The target is a predicted dithiol-disulfide isomerase of the DsbA family from Vibrio.

Target sequence: MKKLRIDILSDLVCPWCFIGYTRLEKVLAQLRIDKHLQPEIHWHPFELNPTLPAGGEILNQHLQTKYQMTAQQRQLSQQKITKLGNELGIHFQFTADMRIYNTRKAHQLMMWAARSQQQTPFQKALFLAYFQEGQIMDDTDTLLDIAVAQGLDRRDCRRVLTDPGWSSAVVQTEKQWLEAGIQAVPAMIIEQHILLNGAQPITELHDTLDGLIDTLPSLH

Starting minibinder sequence: IRIELRDKNKNSGLEFDLDTKDPNAEESLKRQYKRNLKIAKEKKASKETVKVAKKAFDILMLIAKKKQ

Co-folded model of the target and the binder:
Amino acid sequence: MKKLRIDILSDLVCPWCFIGYTRLEKVLAQLRIDKHLQPEIHWHPFELNPTLPAGGEILNQHLQTKYQMTAQQRQLSQQKITKLGNELGIHFQFTADMRIYNTRKAHQLMMWAARSQQQTPFQKALFLAYFQEGQIMDDTDTLLDIAVAQGLDRRDCRRVLTDPGWSSAVVQTEKQWLEAGIQAVPAMIIEQHILLNGAQPITELHDTLDGLIDTLPSLH
Amino acid sequence: IRIELRDKNKNSGLEFDLDTKDPNAEESLKRQYKRNLKIAKEKKASKETVKVAKKAFDILMLIAKKKQ
């Protein structure tokens, strides 16, 4: 078995993070078979919108205000994302009333979940809850229900969500990554040395990882 | 394929950009590698960073050869 460490910077409200991870998931599934790969994925916080208030705001208005997107630009972008998603089995639900939320609480749980190797299933559940189900991702009970469905302890998760120390830990971790020069998501660091920016196409991602695996030592 | 190399999770200033559709991709990668080695020397990059740059170069050269 060959181990491959991958550190992913991501935000659950980023559709390219969802696409990027789903592409990675498919590549790793193939490389597990072809190369006897044992991937080790570590998730790290990035907040696209750290100042959003409770309840968030309408996504389409947010895109216009923050990115100066015209309605036409937004529609074309969301159509492209939806098409790419459908090819991957992701069914993006971009509706007129879709909101975008503060993701601080979700990142607190993600950082805490690193202790139990539950990060990847939980991150997948968060992507689905937001992009396919339109759930309210800054709501404590919503996040607790998602976490419990993934086998995390409700009482522990509630302590994490209500602890200012976990909120501060998220901010400090994000600051460290920004100071290290990672200013956009998705970002993927392979073997702590090779940074891939953005959601890579499957073929290029496969070829890069396949080549890196050939340089890794085998387990005995 | 665009990669950036990290030195202890910090930006090393070393990077590669492989365009698999470029018929001169191998020549371009060789020039990029020479530039990266010059930058690494000027910035006194760690021995580990230089080793990773060589590994990255070798991998990208293999990809470029397969796409030709």

Every structure and binding outcome described here was computed rather than measured.

## Design 1: I3L, L5F and R6S

The mutations I3L, L5F and R6S, all in the binder's first strand, were strongly disfavored by the calculation relative to the starting design, the first incumbent. Binder I3 had rested on target I194, and L5 had grazed target H193 and I194. R6 had hydrogen-bonded to target A180 and H193 and lain against H193 and L195. The variant could not be placed reliably on the target, and this design alone could not show which mutation was responsible.

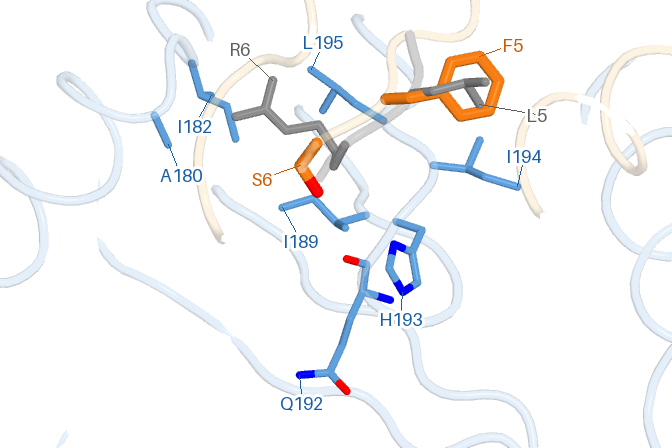
R6S and L5F, with old side chains in gray, new ones in orange, and target residues including A180, H193, I194 and L195 in blue. The close-ups each come from a single predicted structure, whose polar contacts are dashed; the text follows the consensus of the predictions, so the two can differ.

## Design 2: E4T, R6N and K67Y

Combining E4T, R6N and K67Y gave a predicted loss. Binder T4 kept the glutamate's contacts with target L195 and N197. N6 still paired its backbone with target H193 but no longer reached A180 or L195. In the binder's second helix, Y67 replaced a salt bridge to target D207 with a hydrogen bond. Either change may have outweighed the new links from binder T20 to target E204 and binder K66 to target D207.

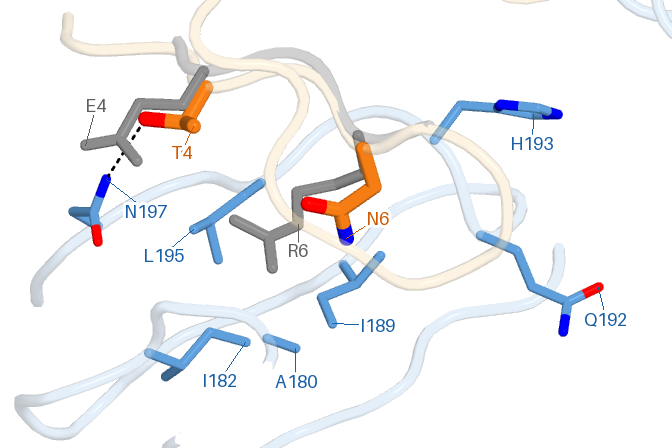
R6N and E4T beside target A180, H193, L195 and N197.

## Design 3: R6S

On its own, R6S was computed to be highly unfavorable. No dependable binding arrangement emerged, so this mutation was enough to reproduce the outcome of design 1. Serine can make the same backbone bonds as arginine, but it is probably too small to cover target H193 and L195.

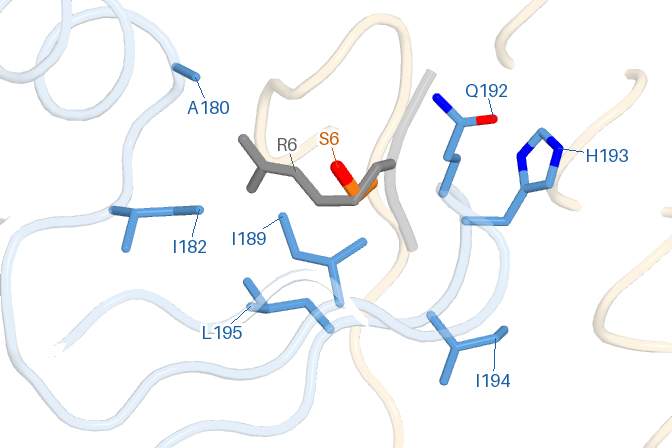
R6S with target A180, I189, H193 and L195.

## Design 4: N11V

The loop mutation N11V brought a large predicted gain and was carried forward. Binder N11 had only brushed target A180, whereas V11 formed a backbone-to-backbone hydrogen bond with it and sat against target G181. Binder K10 also settled onto A180, while R6 left target L195 and moved its hydrogen bond from A180 to the backbone of target Q192. Valine prefers an extended backbone, which may have shaped the loop for pairing.

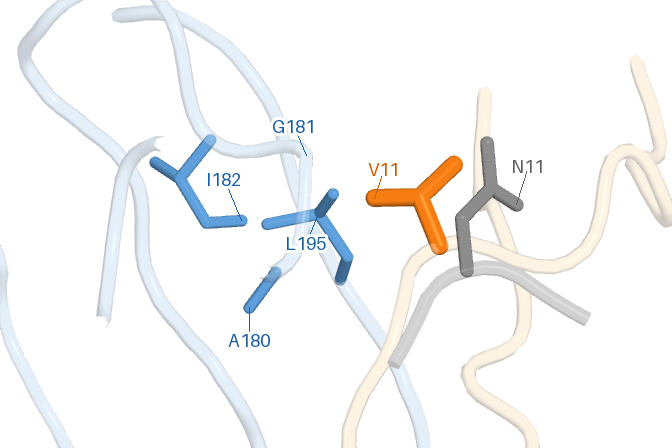
N11V next to target A180, G181 and I182.

## Design 5: K55W

K55W, in the second helix, was expected to reduce affinity sharply. The lysine had leaned on target L219. Tryptophan added target I194, L212 and T215, with a hydrogen bond to T215, and binder R6 regained target L195. However, binder K10 and V11 lost their hold on target A180 and G181, suggesting that a better local fit came at the expense of the loop.

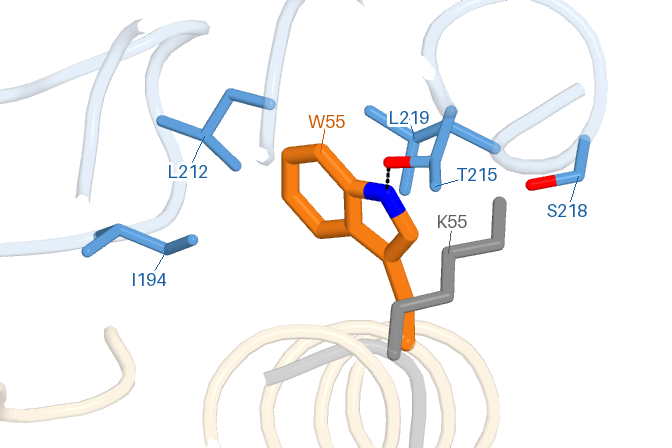
K55W among target I194, L212, T215 and L219.

## Design 6: R2Y

The calculation strongly disfavored R2Y. Binder R2, in the first strand, had only skimmed target L195 and L196, yet the tyrosine variant had no trustworthy placement. Such faint contacts do not explain so large an effect.

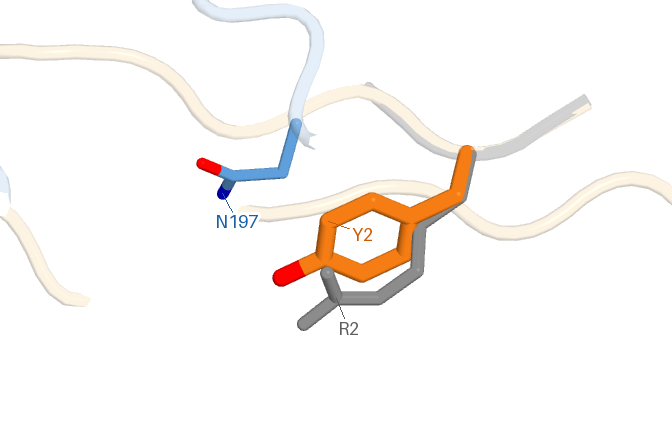
R2Y near target N197, with the variant laid onto the incumbent's pose.

## Design 7: R2W, K10F and I59W

Together, R2W, K10F and I59W produced a large predicted loss. Binder R2 had been peripheral, K10 had touched target A180, and I59 had fitted against target G211, L212 and T215. The new complex was too uncertain to yield contacts. An aromatic residue at position 2 again accompanied a loss, though any of the three mutations could have contributed.

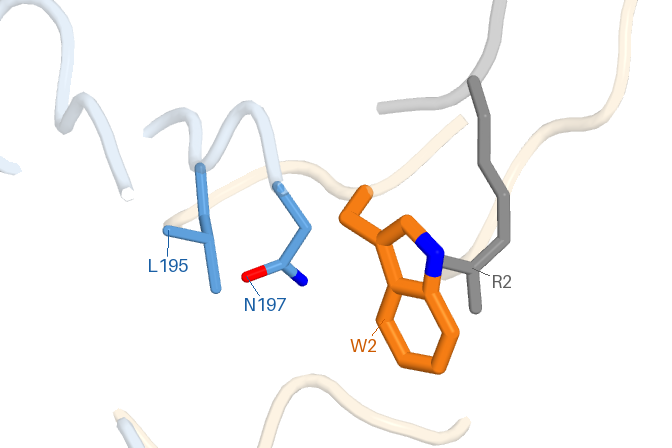
R2W near target L195 and N197, with the variant superimposed on the incumbent's pose.

## Design 8: K55Q

K55Q was computed to be unfavorable. Glutamine exchanged the lysine's packing against target L219 for a hydrogen bond to target S218. Polar groups must shed water to pair, so the new bond may have been worth less than the nonpolar contact.

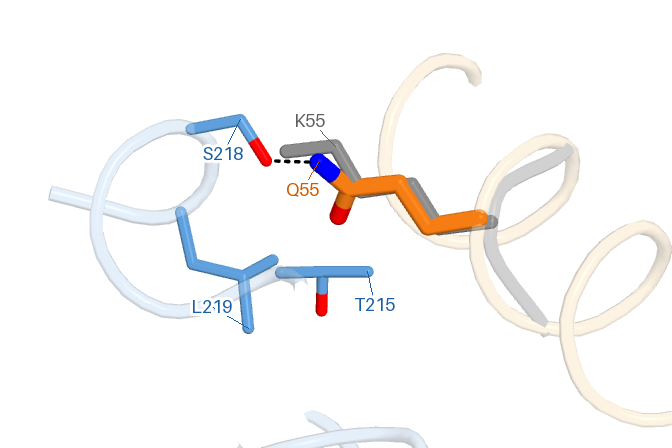
K55Q with target T215, S218 and L219.

## Design 9: E48S

A predicted loss followed E48S in the second helix. Binder E48 had both hydrogen-bonded to target H193 and pressed against it, while serine hardly reached it. The glutamate's length, and perhaps its charge, seemed to suit this histidine.

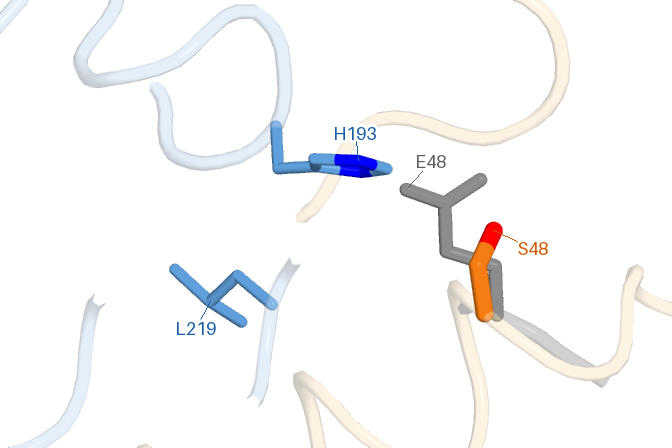
E48S with target H193 and L219.

## Design 10: N9T

N9T, in the binder's loop, was strongly disfavored by the calculation. Asparagine had lightly touched target A180 and Q192, and threonine grazed only A180. Elsewhere, binder R6 lost its hydrogen bond to target Q192, K10 left target A180, and V52 left target I194. The branched threonine may have altered the loop's shape and, through it, the seating of the binder.

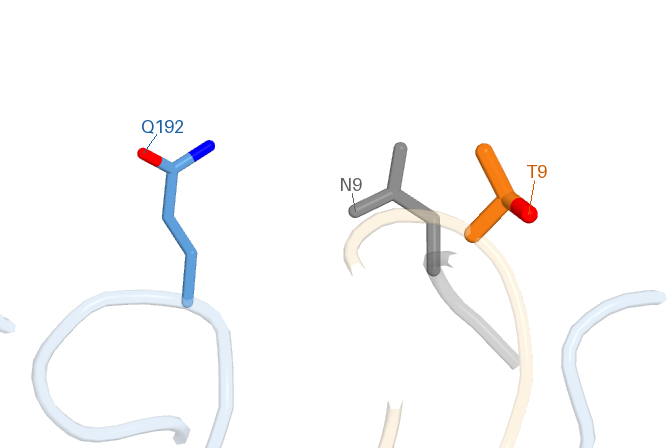
N9T beside target Q192.

## Design 11: R6W

The strand mutation R6W was expected to reduce affinity greatly. Tryptophan kept the arginine's packing against target I189 and H193 and its backbone pairing with H193. It also spread over target W177, A180, I182, Q192 and L195, but gave up the hydrogen bond to Q192. The contacts do not clearly explain the result, although the rigid ring may have been too bulky.

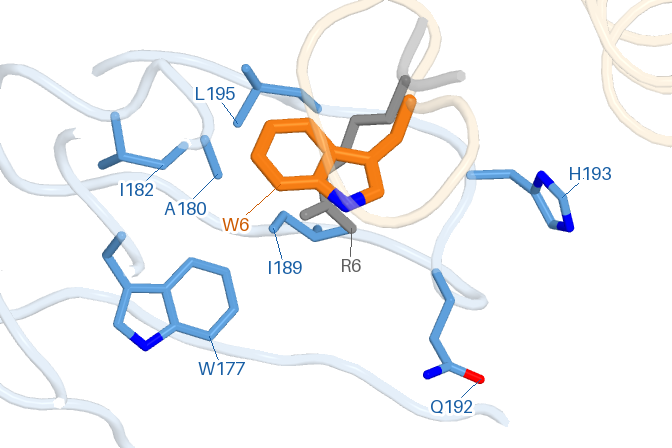
R6W amid target W177, I182, I189, H193 and L195.

## Design 12: N9G

N9G was favored by the calculation and joined N11V in the incumbent. Glycine kept only a glancing contact with target A180 and dropped the one with Q192, so no new interaction accounts for the gain. Glycine allows backbone angles that asparagine tolerates and threonine resists, which would fit the order of the three residues here.

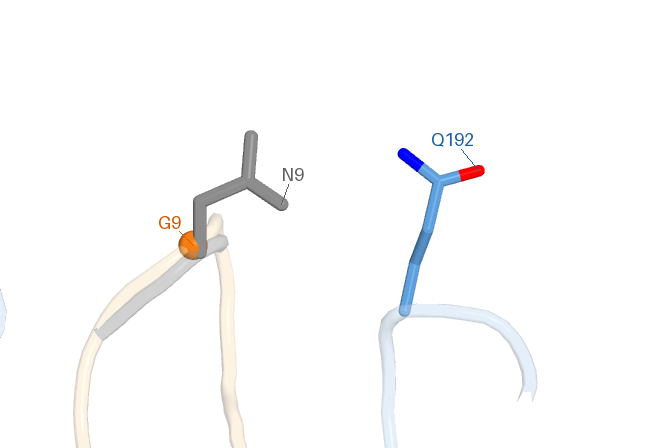
N9G beside target Q192.

## Design 13: R6L, K55W and I59A

The combination of R6L, K55W and I59A gave a predicted gain and became the incumbent. Binder L6 lost the hydrogen bond to target Q192 but kept the contacts with I189 and H193 and added L195. Binder K55 had by now rested on target T215. W55 nestled among target E191, I194, L212, T215, L216, P217 and L219, hydrogen-bonding to L212 and T215. Binder A59 stayed against target G211 and L212. Along the same helix, D58 met target T215, I63 met target G211, and K66 formed a salt bridge with target D210.

K55W alone had been strongly disfavored, but this time the loop kept its contacts. Shrinking residue 59, one helical turn away, may have made room for the ring. R6L and the inherited N9G also differed, so no single mutation can take the credit.

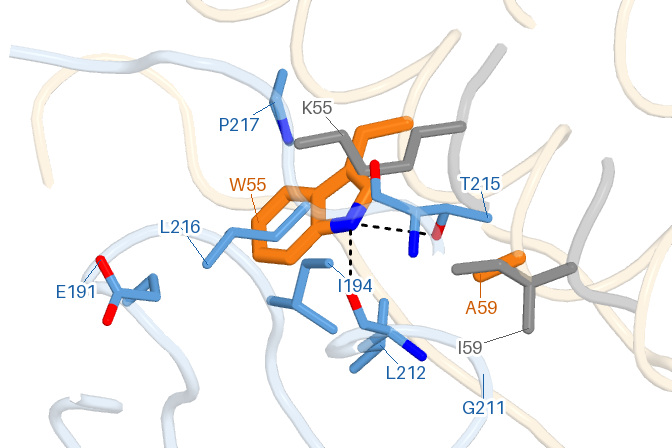
K55W and I59A with target I194, G211, L212, T215 and L216.

## Design 14: I3Y, W55I and K66R

I3Y, W55I and K66R were jointly computed to be highly unfavorable. Binder Y3 extended beyond target I194 and L196 to T208 and L212, hydrogen-bonding to the T208 backbone. Of the tryptophan's partners, I55 retained only target L216. R66 kept the salt bridge to target D210 but lost the one K66 also made to D214. The binder shifted, perhaps because tyrosine crowded the interface or isoleucine left the tryptophan's site underfilled.

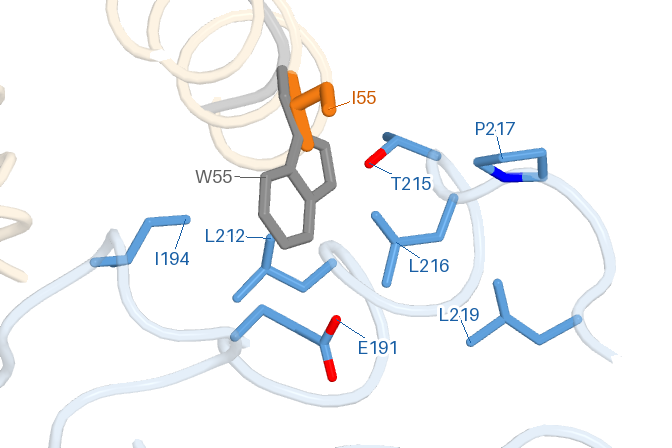
W55I with target I194, L212, T215, L216 and L219.

## Design 15: E4M

E4M left predicted affinity essentially unchanged, and the incumbent stayed. Methionine preserved the backbone pairing and packing with target L195 but lost the hydrogen bond to target N197, while binder L62 gained contact with target D214. The N197 bond was apparently minor, or its loss was offset.

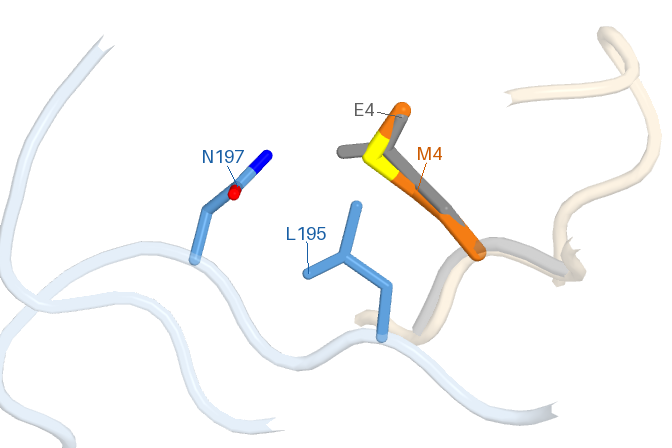
E4M beside target L195 and N197.

## What the predictions favor

Design 13 was the best overall. It carried R6L, N9G, N11V, K55W and I59A, with a confidently modelled interface and a large predicted gain over the start.

Final sequence: IRIELLDKGKVSGLEFDLDTKDPNAEESLKRQYKRNLKIAKEKKASKETVKVAKWAFDALMLIAKKKQ

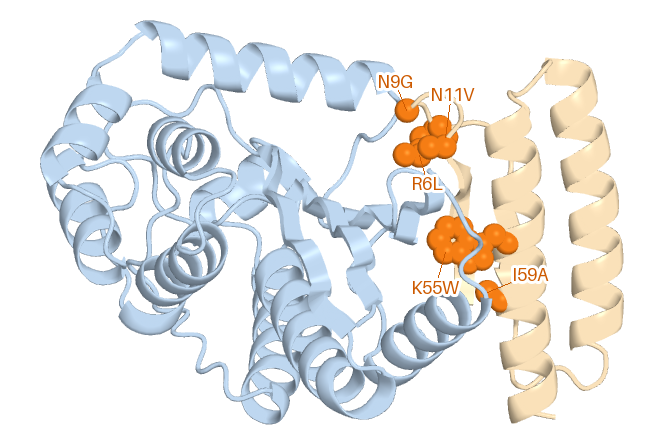
The final complex, with the target in pale blue, the binder in pale orange, and side chains that differ from the start as orange spheres.

The predictions favor a binder strand whose backbone pairs with target L195 and H193 through positions 4 and 6, with I3 lying against target I194 and L196. Position 4 accepts glutamate or methionine. Position 6 appears to need aliphatic reach, as in leucine or arginine. In the loop, glycine is preferred at 9, and valine at 11 pairs with target A180.

On the binder's second helix, the favored arrangement has E48 and V52 on target H193, and tryptophan at 55 in the largely nonpolar site around target I194, L212 and L216, accompanied by a small residue at 59. Lysines 66 and 67 face the acidic target residues D207, D210 and D214.

The calculations argue against aromatic residues at binder position 2, serine or tryptophan at 6, threonine at 9, serine at 48 and glutamine at 55. They also discourage added bulk that gains local contacts while the loop loses its own.